The target is tRNA 5-hydroxyuridine methyltransferase from Eubacteriales.

Target sequence: MFYPFALEKYLEDLLPPRDELLLEMERTALEETIPVVTPAVGNFLQMLVRFCGARKILELGTAIGYSTIYLGRGAEENGGRVLTVDMNRGRLDRAREYVKRAGLAETVDFRPENALHFLRGNKERFDLIFIDAAKGEYPEYLELTVPFLNPGGLLVVDNVLFRGWVVPGAVYEPKYERMVSRMRKFLDELTALKGFGCSVLPLGDGIALAHKEREPITD

Starting nanobody, numbered sequentially along the chain: QGQLVESGGGLVQPGGSLRLSCADAGDTFRFFTMAWYRQAPGKERELVARISSSGLAVYADFVKGRFTISRDNAKSTLYLQMNSLKPEDTAMYYCARYDSFLPEIDYWGQGTRVTVSA

Predicted structure:
């Protein structure tokens, strides 16, 4: 997304081939104007699950389950599970069917619920939390998810560069001002977290990674 | 106002071909799903084709096989190759950009007219 076109295309061509199910989901998402992560981000999420050895995964924002399948495939390798939360029941019904066709019905649990409402009632801890829900609520998602991340766990947040409009001095239409302001606030708060190592990558529309330290350092 | 400028329309005989272009002056073109719509006299605008930022395309049933949507992200340009044109294809053709986050169009071009007649 932030690279020269030829480089972006080259990198995309290096990705593992998507199977027929994932390709069908991509076409469906385009036909119905449903936002899904890029294949590059999806592949990256699956690799992160493997690298972290994550066994309890929370996804905020399911849509039709495209990223859910990548997370689920990674989780299955670790003997783990994915809990995915979305309030759109129609899309969740579609996601359930796709997840079943991927052979992940025993790996993925669905929660038809508003993400903030779910988080405020949540008592479970997670090894990896993927945030891909309402962009204007990212500061609240951050505040509400950090306490439930296990030591050594990973917080992964999609779309954090917001077309590059978060850069000071960027020019964008006034209708995006609230979302840009909220995303800048989120990035400031994320990178100021104590006890986390953070990196922001220009993959897709920007991916933030925040790794929770396993042991507090005593002075 | 939108930054989308269409060109390439004109008069063509049935069975003929035209290539429409849509130039986006912005440097963010590559991030957006783009589409061609058309509006015949007395009708509502209708989707012709949609193309994702990565080049995945979908087509309305009536144009599949005759039209090809494409994009050149390096040139910030959207294309519609129209072959085997029919009188029913006579319409104003519009370039459209989808919002980054909502399933709705946020910019329309001014349109370019395509007339298919003997």
């Amino acid at each position: 997304m932030f690279y020269p076109f030829a480089l972006e295309k080259y990198l995309e061509d290096l990705l593992p081939p998507r199977d027929e199910l994932l390709l069908e989901m991509e076409r469906t998402a385009l036909e119905e104007t449903i936002p899904v992560v890029t294949p590059a981000v999806g592949n990256f999420l699956q690799m992160l699950v493997r690298f972290c050895g994550a066994r309890k995964i929370l996804e905020l924002g399911t849509a039709i389950g495209y990223s859910t399948i990548y997370l689920g495939r990674g989780a299955e390798e670790n003997g783990g599970r994915v809990l995915t939360v979305d309030m759109n029941r129609g899309r969740l019904d579609r996601a359930r069917e796709y997840v079943k066709r991927a052979g992940l019905a025993e790996t993925v649990d669905f929660r038809p619920e508003n993400a903030l409402h779910f988080l405020r009632g949540n008592k479970e801890r997670f090894d990896l939390i993927f945030i891909d829900a309402a962009k204007g609520e990212y500061p609240e998602y951050l505040e509400l998810t950090v306490p439930f991340l296990n030591p050594g766990g990973l917080l992964v947040v999609d779309n954090v560069l917001f077309r590059g409009w978060v850069v000071p001095g960027a020019v964008y239409e006034p209708k995006y001002e609230r979302m840009v302001s909220r995303m800048r606030k989120f990035l400031d708060e994320l990178t100021a977290l104590k006890g986390f190592g953070c990196s922001v990558l220009p993959l897709g529309d920007g991916i933030a990674l925040a790794h929770k330290e396993r042991e507090p350092i005593t002075d | 106002q939108g930054q989308l400028v269409e060109s390439g329309g004109g008069l063509v005989q049935p069975g003929g071909s035209l290539r429409l272009s849509c130039a986006d002056a912005g440097d963010t073109f590559r991030f957006f799903t783009m589409a061609w719509y058309r509006q015949a006299p007395g009708k509502e605008r209708e989707l012709v084709a949609r193309i994702s930022s990565s080049g995945l395309a979908v087509y309305a049933d009536f144009v599949k096989g005759r039209f090809t949507i494409s994009r050149d992200n390096a040139k910030s340009t959207l294309y519609l190759q129209m072959n085997s044109l029919k009188p029913e294809d006579t319409a104003m053709y519009y370039c459209a950009r989808y919002d980054s986050f909502l399933p709705e169009i946020d910019y329309w071009g001014q349109g370019t007219r395509v007339t298919v007649s003997a």

All structures and outcomes described here are model predictions, untested by experiment.

What does S100H do in the nanobody's CDR3?

Predicted affinity is lower than for the starting design, which remains the incumbent. Neither the serine version nor the bulkier histidine mutant can be placed reliably on the target, so there are no contacts to explain the difference.

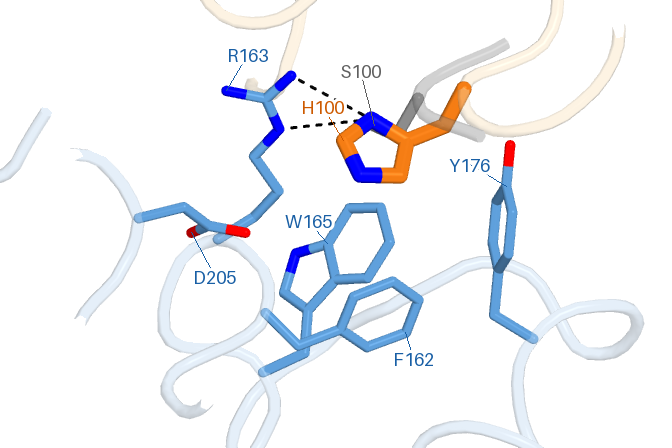
S100H is shown with the old side chain in gray, the new one in orange, and target residues F162, R163, W165, Y176 and D205 in blue. These views use one predicted model apiece and draw its polar contacts as dashes; the text counts only contacts that most of the models share.

What about F101Y, next door in the same loop?

Predicted affinity is much higher, and this mutant becomes the incumbent. The previously uncertain pose is now well defined: Y101 rests against the target's K135, N159, F162, R163 and D205, and hydrogen-bonds to N159 and D205. Tyrosine adds only a hydroxyl to phenylalanine, so that group probably anchors the ring in this partly polar site.

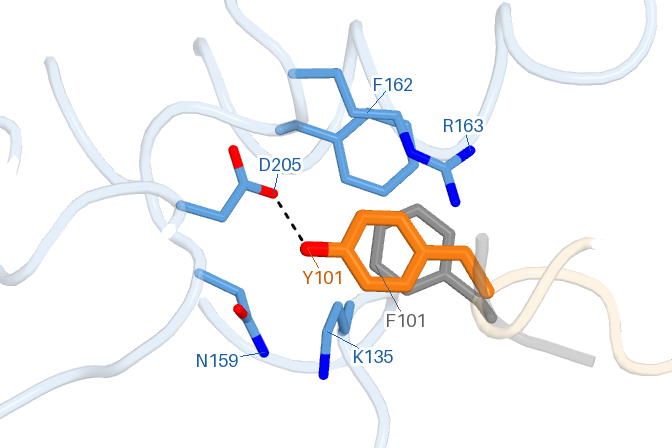
F101Y is shown among target residues K135, N159, F162, R163 and D205.

How does arginine fare at that position, as Y101R?

The mutant has far lower predicted affinity, so Y101 stays. With the tyrosine's packing and hydrogen bonds gone, the nanobody's placement is uncertain again. Arginine can donate hydrogen bonds and phenylalanine has a ring, but the site seems to favor tyrosine's combination of ring and hydroxyl.

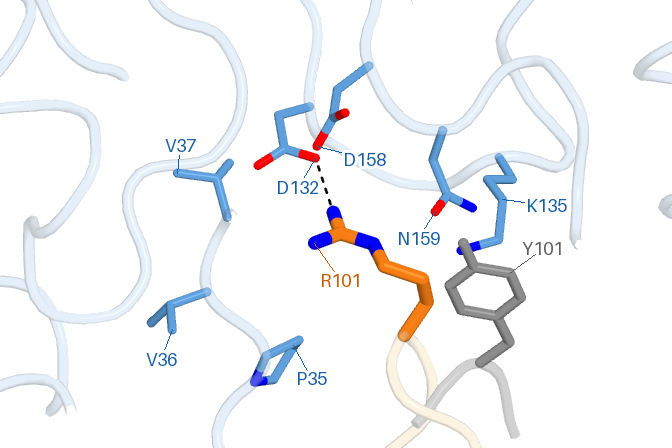
Y101R appears with target residues including P35, D132, K135, D158 and N159.

What happens when CDR3 takes the substitution D106Y?

It lowers predicted affinity and is set aside. D106 forms a salt bridge with the target's K175, though it also lies near the negative E173. Tyrosine makes no lasting contact, which suggests that the bridge is worth more than relief from the repulsion.

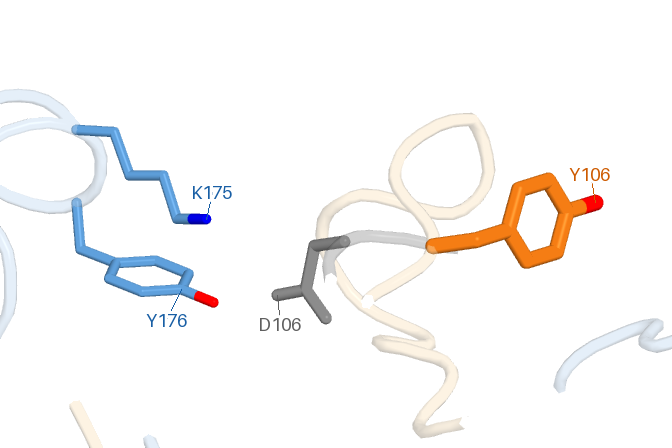
D106Y is drawn beside the target's K175 and Y176.

And P103E, which puts an acid in place of a CDR3 proline?

Predicted affinity is higher, and the incumbent now carries both F101Y and P103E. Proline has no consistent contact with the target, whereas glutamate lies against P35 and forms a salt bridge with R91. Elsewhere, the nanobody's F31 meets target D205, its A57 backbone hydrogen-bonds to target R27, and its D106 hydrogen-bonds to target Y176. The new charge pair is a likely cause, though removing proline may also let the loop settle differently.

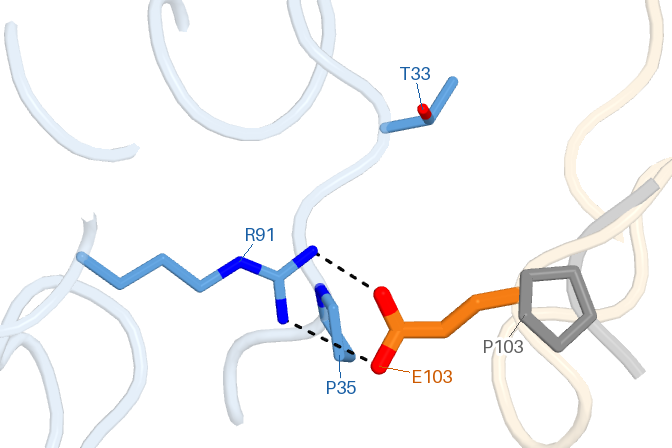
P103E is shown with target residues T33, P35 and R91.

What follows from reversing a CDR3 charge with D99K?

Predicted affinity is much lower, and the incumbent stands. D99 makes a salt bridge with the target's R163, and both touches and hydrogen-bonds to Y176. With lysine there, no dependable pose emerges, plausibly because a positive side chain now faces the positive R163.

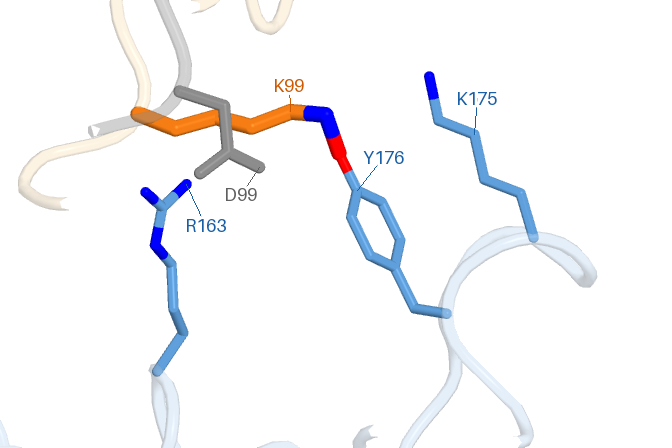
D99K appears with the target's R163, K175 and Y176.

How does the uncharged substitution D99M compare?

It too leaves predicted affinity far lower than the incumbent's. Methionine lies against the target's F162 and Y176 but supplies neither the salt bridge nor the hydrogen bond. Together, the lysine and methionine mutants suggest that aspartate's polar interactions matter in themselves and that hydrophobic contact cannot replace them. D99 is kept.

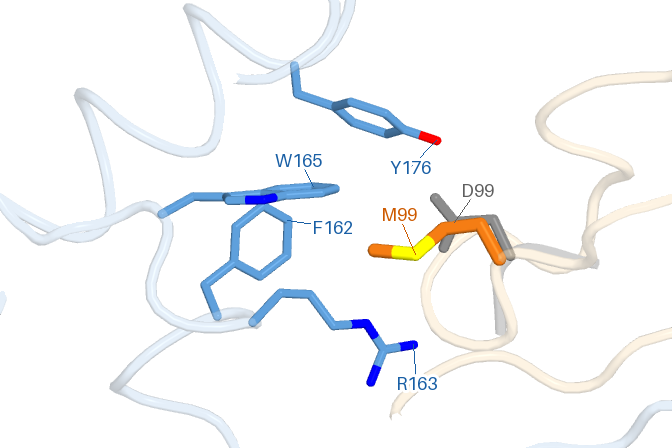
D99M is drawn with target residues F162, R163, W165 and Y176.

Over in CDR2, what is the effect of V58M?

Predicted affinity is about the same, and valine stays. Either hydrophobic side chain rests on the target's helical residues L30 and E31. The nanobody's R30 gains a salt bridge to target E8, while its S52 loses contact with L30 and its A57 backbone loses the hydrogen bond to R27. These shifts may cancel out.

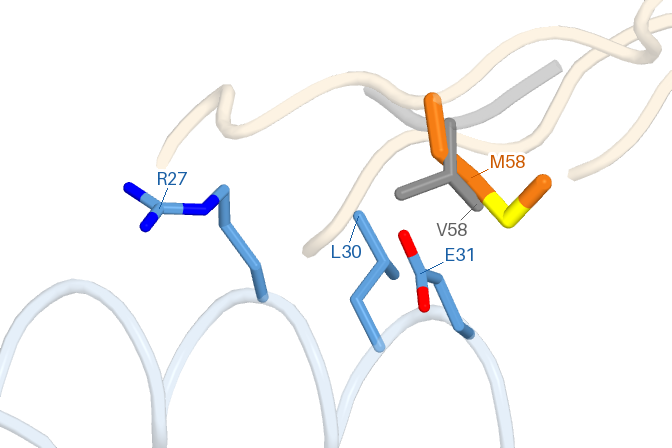
V58M is shown beside the target's R27, L30 and E31.

What comes of removing a hydroxyl from CDR3 with Y107F?

The substitution leaves predicted affinity essentially unchanged and is not adopted. Y107 lies against the target's E173 and hydrogen-bonds to it, while phenylalanine keeps only the packing. Unlike the hydroxyl at position 101, this one appears to contribute little.

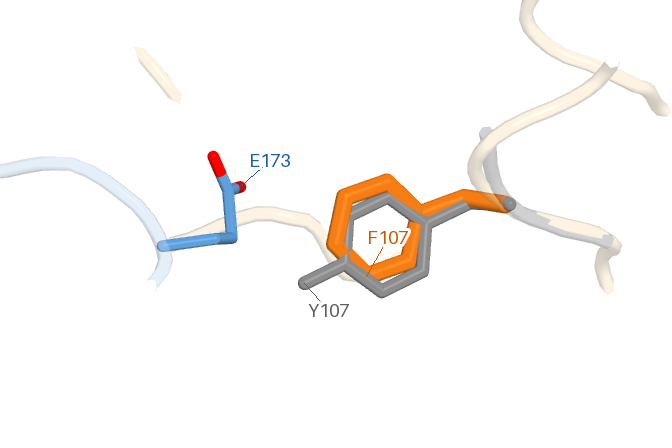
Y107F is drawn next to target residue E173.

What if CDR2 acquires a positive charge through V58R?

Predicted affinity is lower, so V58 remains. Arginine keeps valine's contacts with the target's L30 and E31 and adds a salt bridge to E31, but it also presses against the positive R27. Farther off, the nanobody's F31 loses target F2 and D205, its R50 loses a hydrogen bond to the L30 backbone, and its R97 comes near the similarly charged target K175. Repulsion and disturbed contacts probably outweigh the new bridge.

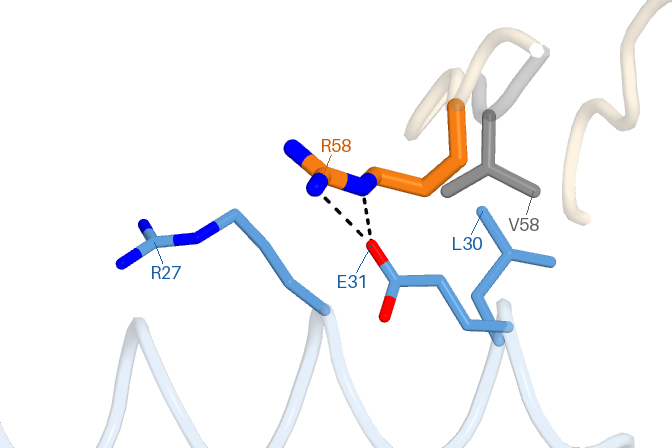
V58R appears with target residues R27, L30 and E31.

How does D106Y behave now that E103 is present?

Once again the mutant has lower predicted affinity, and D106 is retained. This time tyrosine does lie against the target's E173, K175 and Y176, but it gives up aspartate's salt bridge to K175 and hydrogen bond to Y176. The nanobody also loses F31's contact with target D205 and A57's backbone bond to target R27. In both backgrounds, the missing charge pair is a plausible explanation.

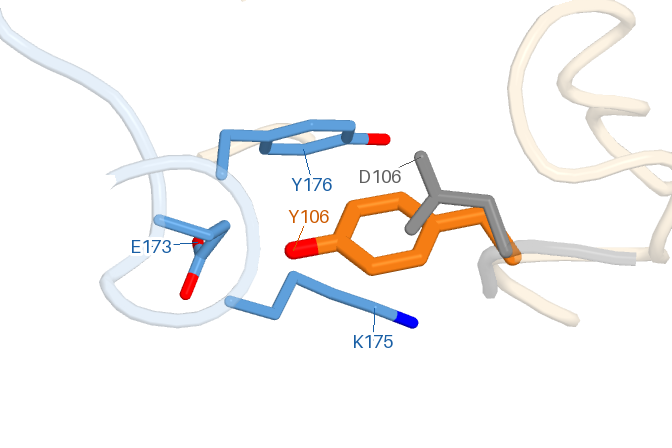
D106Y is shown with the target's E173, K175 and Y176.

What does an extra methyl group do in the CDR2 mutant S54T?

There is no appreciable change in predicted affinity, and the incumbent is kept. Serine and threonine both merely graze the target's E12, so the methyl seems to have little to act on.

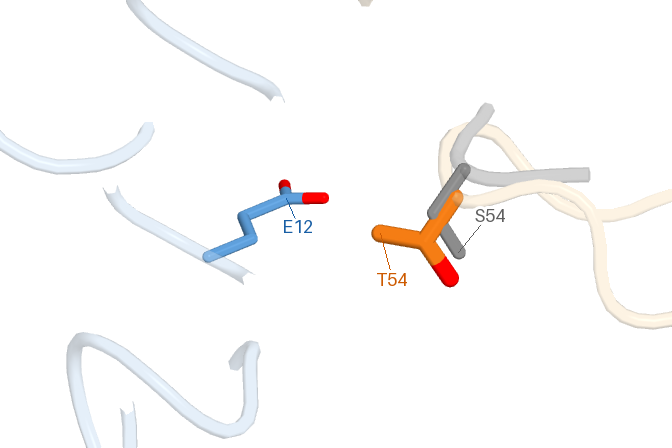
S54T is drawn near target residue E12.

And a larger side chain there, with S54H?

Predicted affinity again stays about level, so the substitution is not carried forward. Histidine makes fuller contact with the target's E12 than serine does, while the nanobody's A57 backbone loses its hydrogen bond to target R27. The effects may offset each other, or both may be small.

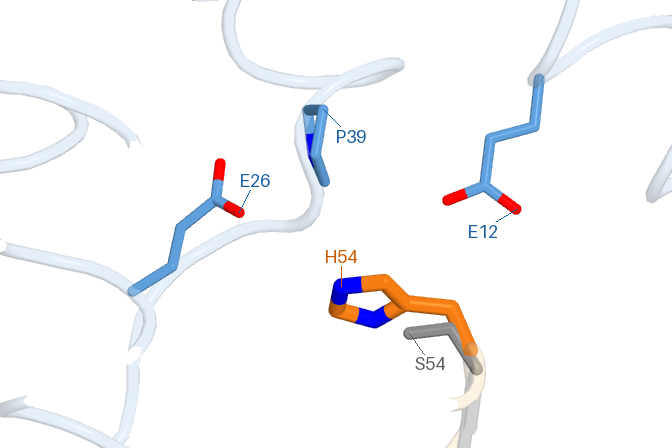
S54H appears with the target's E12, E26 and P39.

What happens when Y98G removes a CDR3 side chain?

The result is lower predicted affinity, and Y98 stays. Tyrosine rests on the target's T33 and hydrogen-bonds to its backbone, whereas glycine holds no stable contact. The nanobody's Y101 gains packing against target D205, but its F31 loses F2 and D205, and its R97 approaches the positive target K175. Losing the hold on T33 probably matters, and glycine may also loosen the loop.

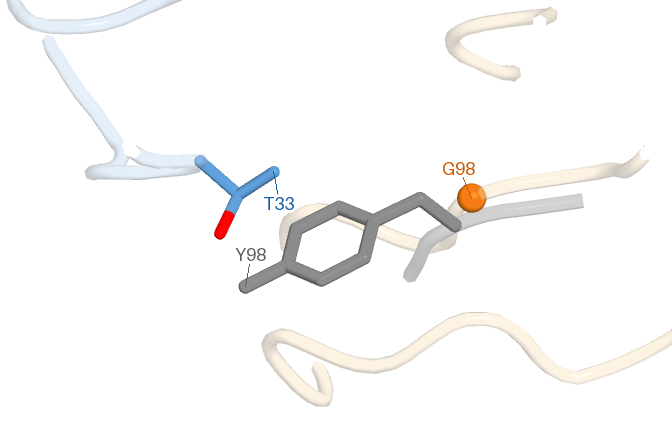
Y98G is shown beside target residue T33.

How does the CDR2 substitution S54K turn out?

Predicted affinity is much the same, and serine is retained. Where serine only brushes the target's E12, lysine reaches E8 and forms a salt bridge. The nanobody's F31 trades target F2 and D205 for W165, its R30 loses a hydrogen bond to the target's M1 backbone, and its R97 nears target K175. As with threonine and histidine, the position appears tolerant but offers no net gain.

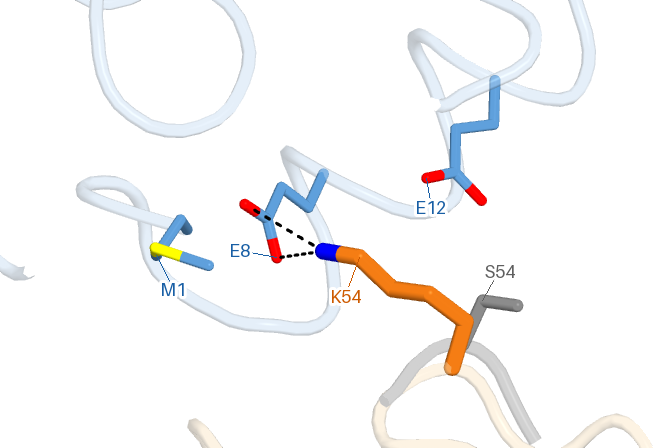
S54K is drawn with target residues M1, E8 and E12.

Which design is best overall?

It is the nanobody carrying F101Y and P103E, which has a confidently modelled interface and far higher predicted affinity than the start.

Its sequence is: QGQLVESGGGLVQPGGSLRLSCADAGDTFRFFTMAWYRQAPGKERELVARISSSGLAVYADFVKGRFTISRDNAKSTLYLQMNSLKPEDTAMYYCARYDSYLEEIDYWGQGTRVTVSA

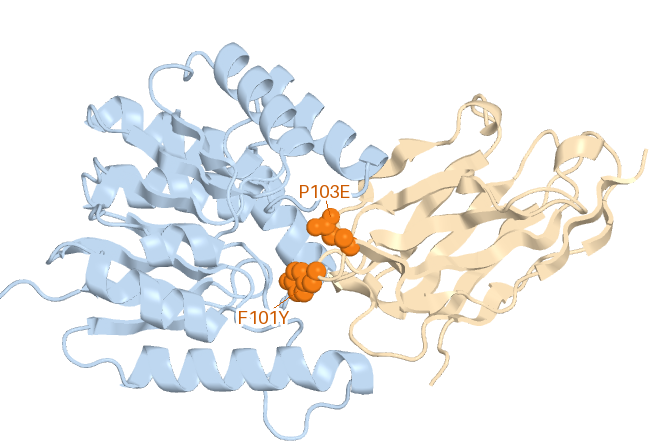
The whole complex shows the target in pale blue and the nanobody in pale orange, with the F101Y and P103E side chains as orange spheres.

What does this target want from a binder?

The predictions favor a CDR3 that combines tyrosines with acidic side chains. Position 101 does best with a ring and hydroxyl that engage the target's N159 and D205, and position 98 with a tyrosine against target T33. The nanobody's D99, E103 and D106 pair with the target's R163, R91 and K175, respectively.

The other loops extend the modelled interface. In CDR1, F31 lies against the target's M1, F2, R163 and D205, although no substitution tests its importance. In CDR2, position 58 suits an uncharged hydrophobic side chain, valine or methionine, against target L30 and E31. Position 54 accepts varied chemistry, and CDR3 position 107 takes either tyrosine or phenylalanine.

The predictions argue against replacing D99 or D106 with bulkier nonacidic residues, stripping the side chain from Y98, or placing arginine at 58 or 101, and they disfavor histidine at 100 for unclear reasons. They favor an added salt bridge when the surrounding contacts survive, as with E103, and show no benefit when it comes with lost contacts and like charges drawn together.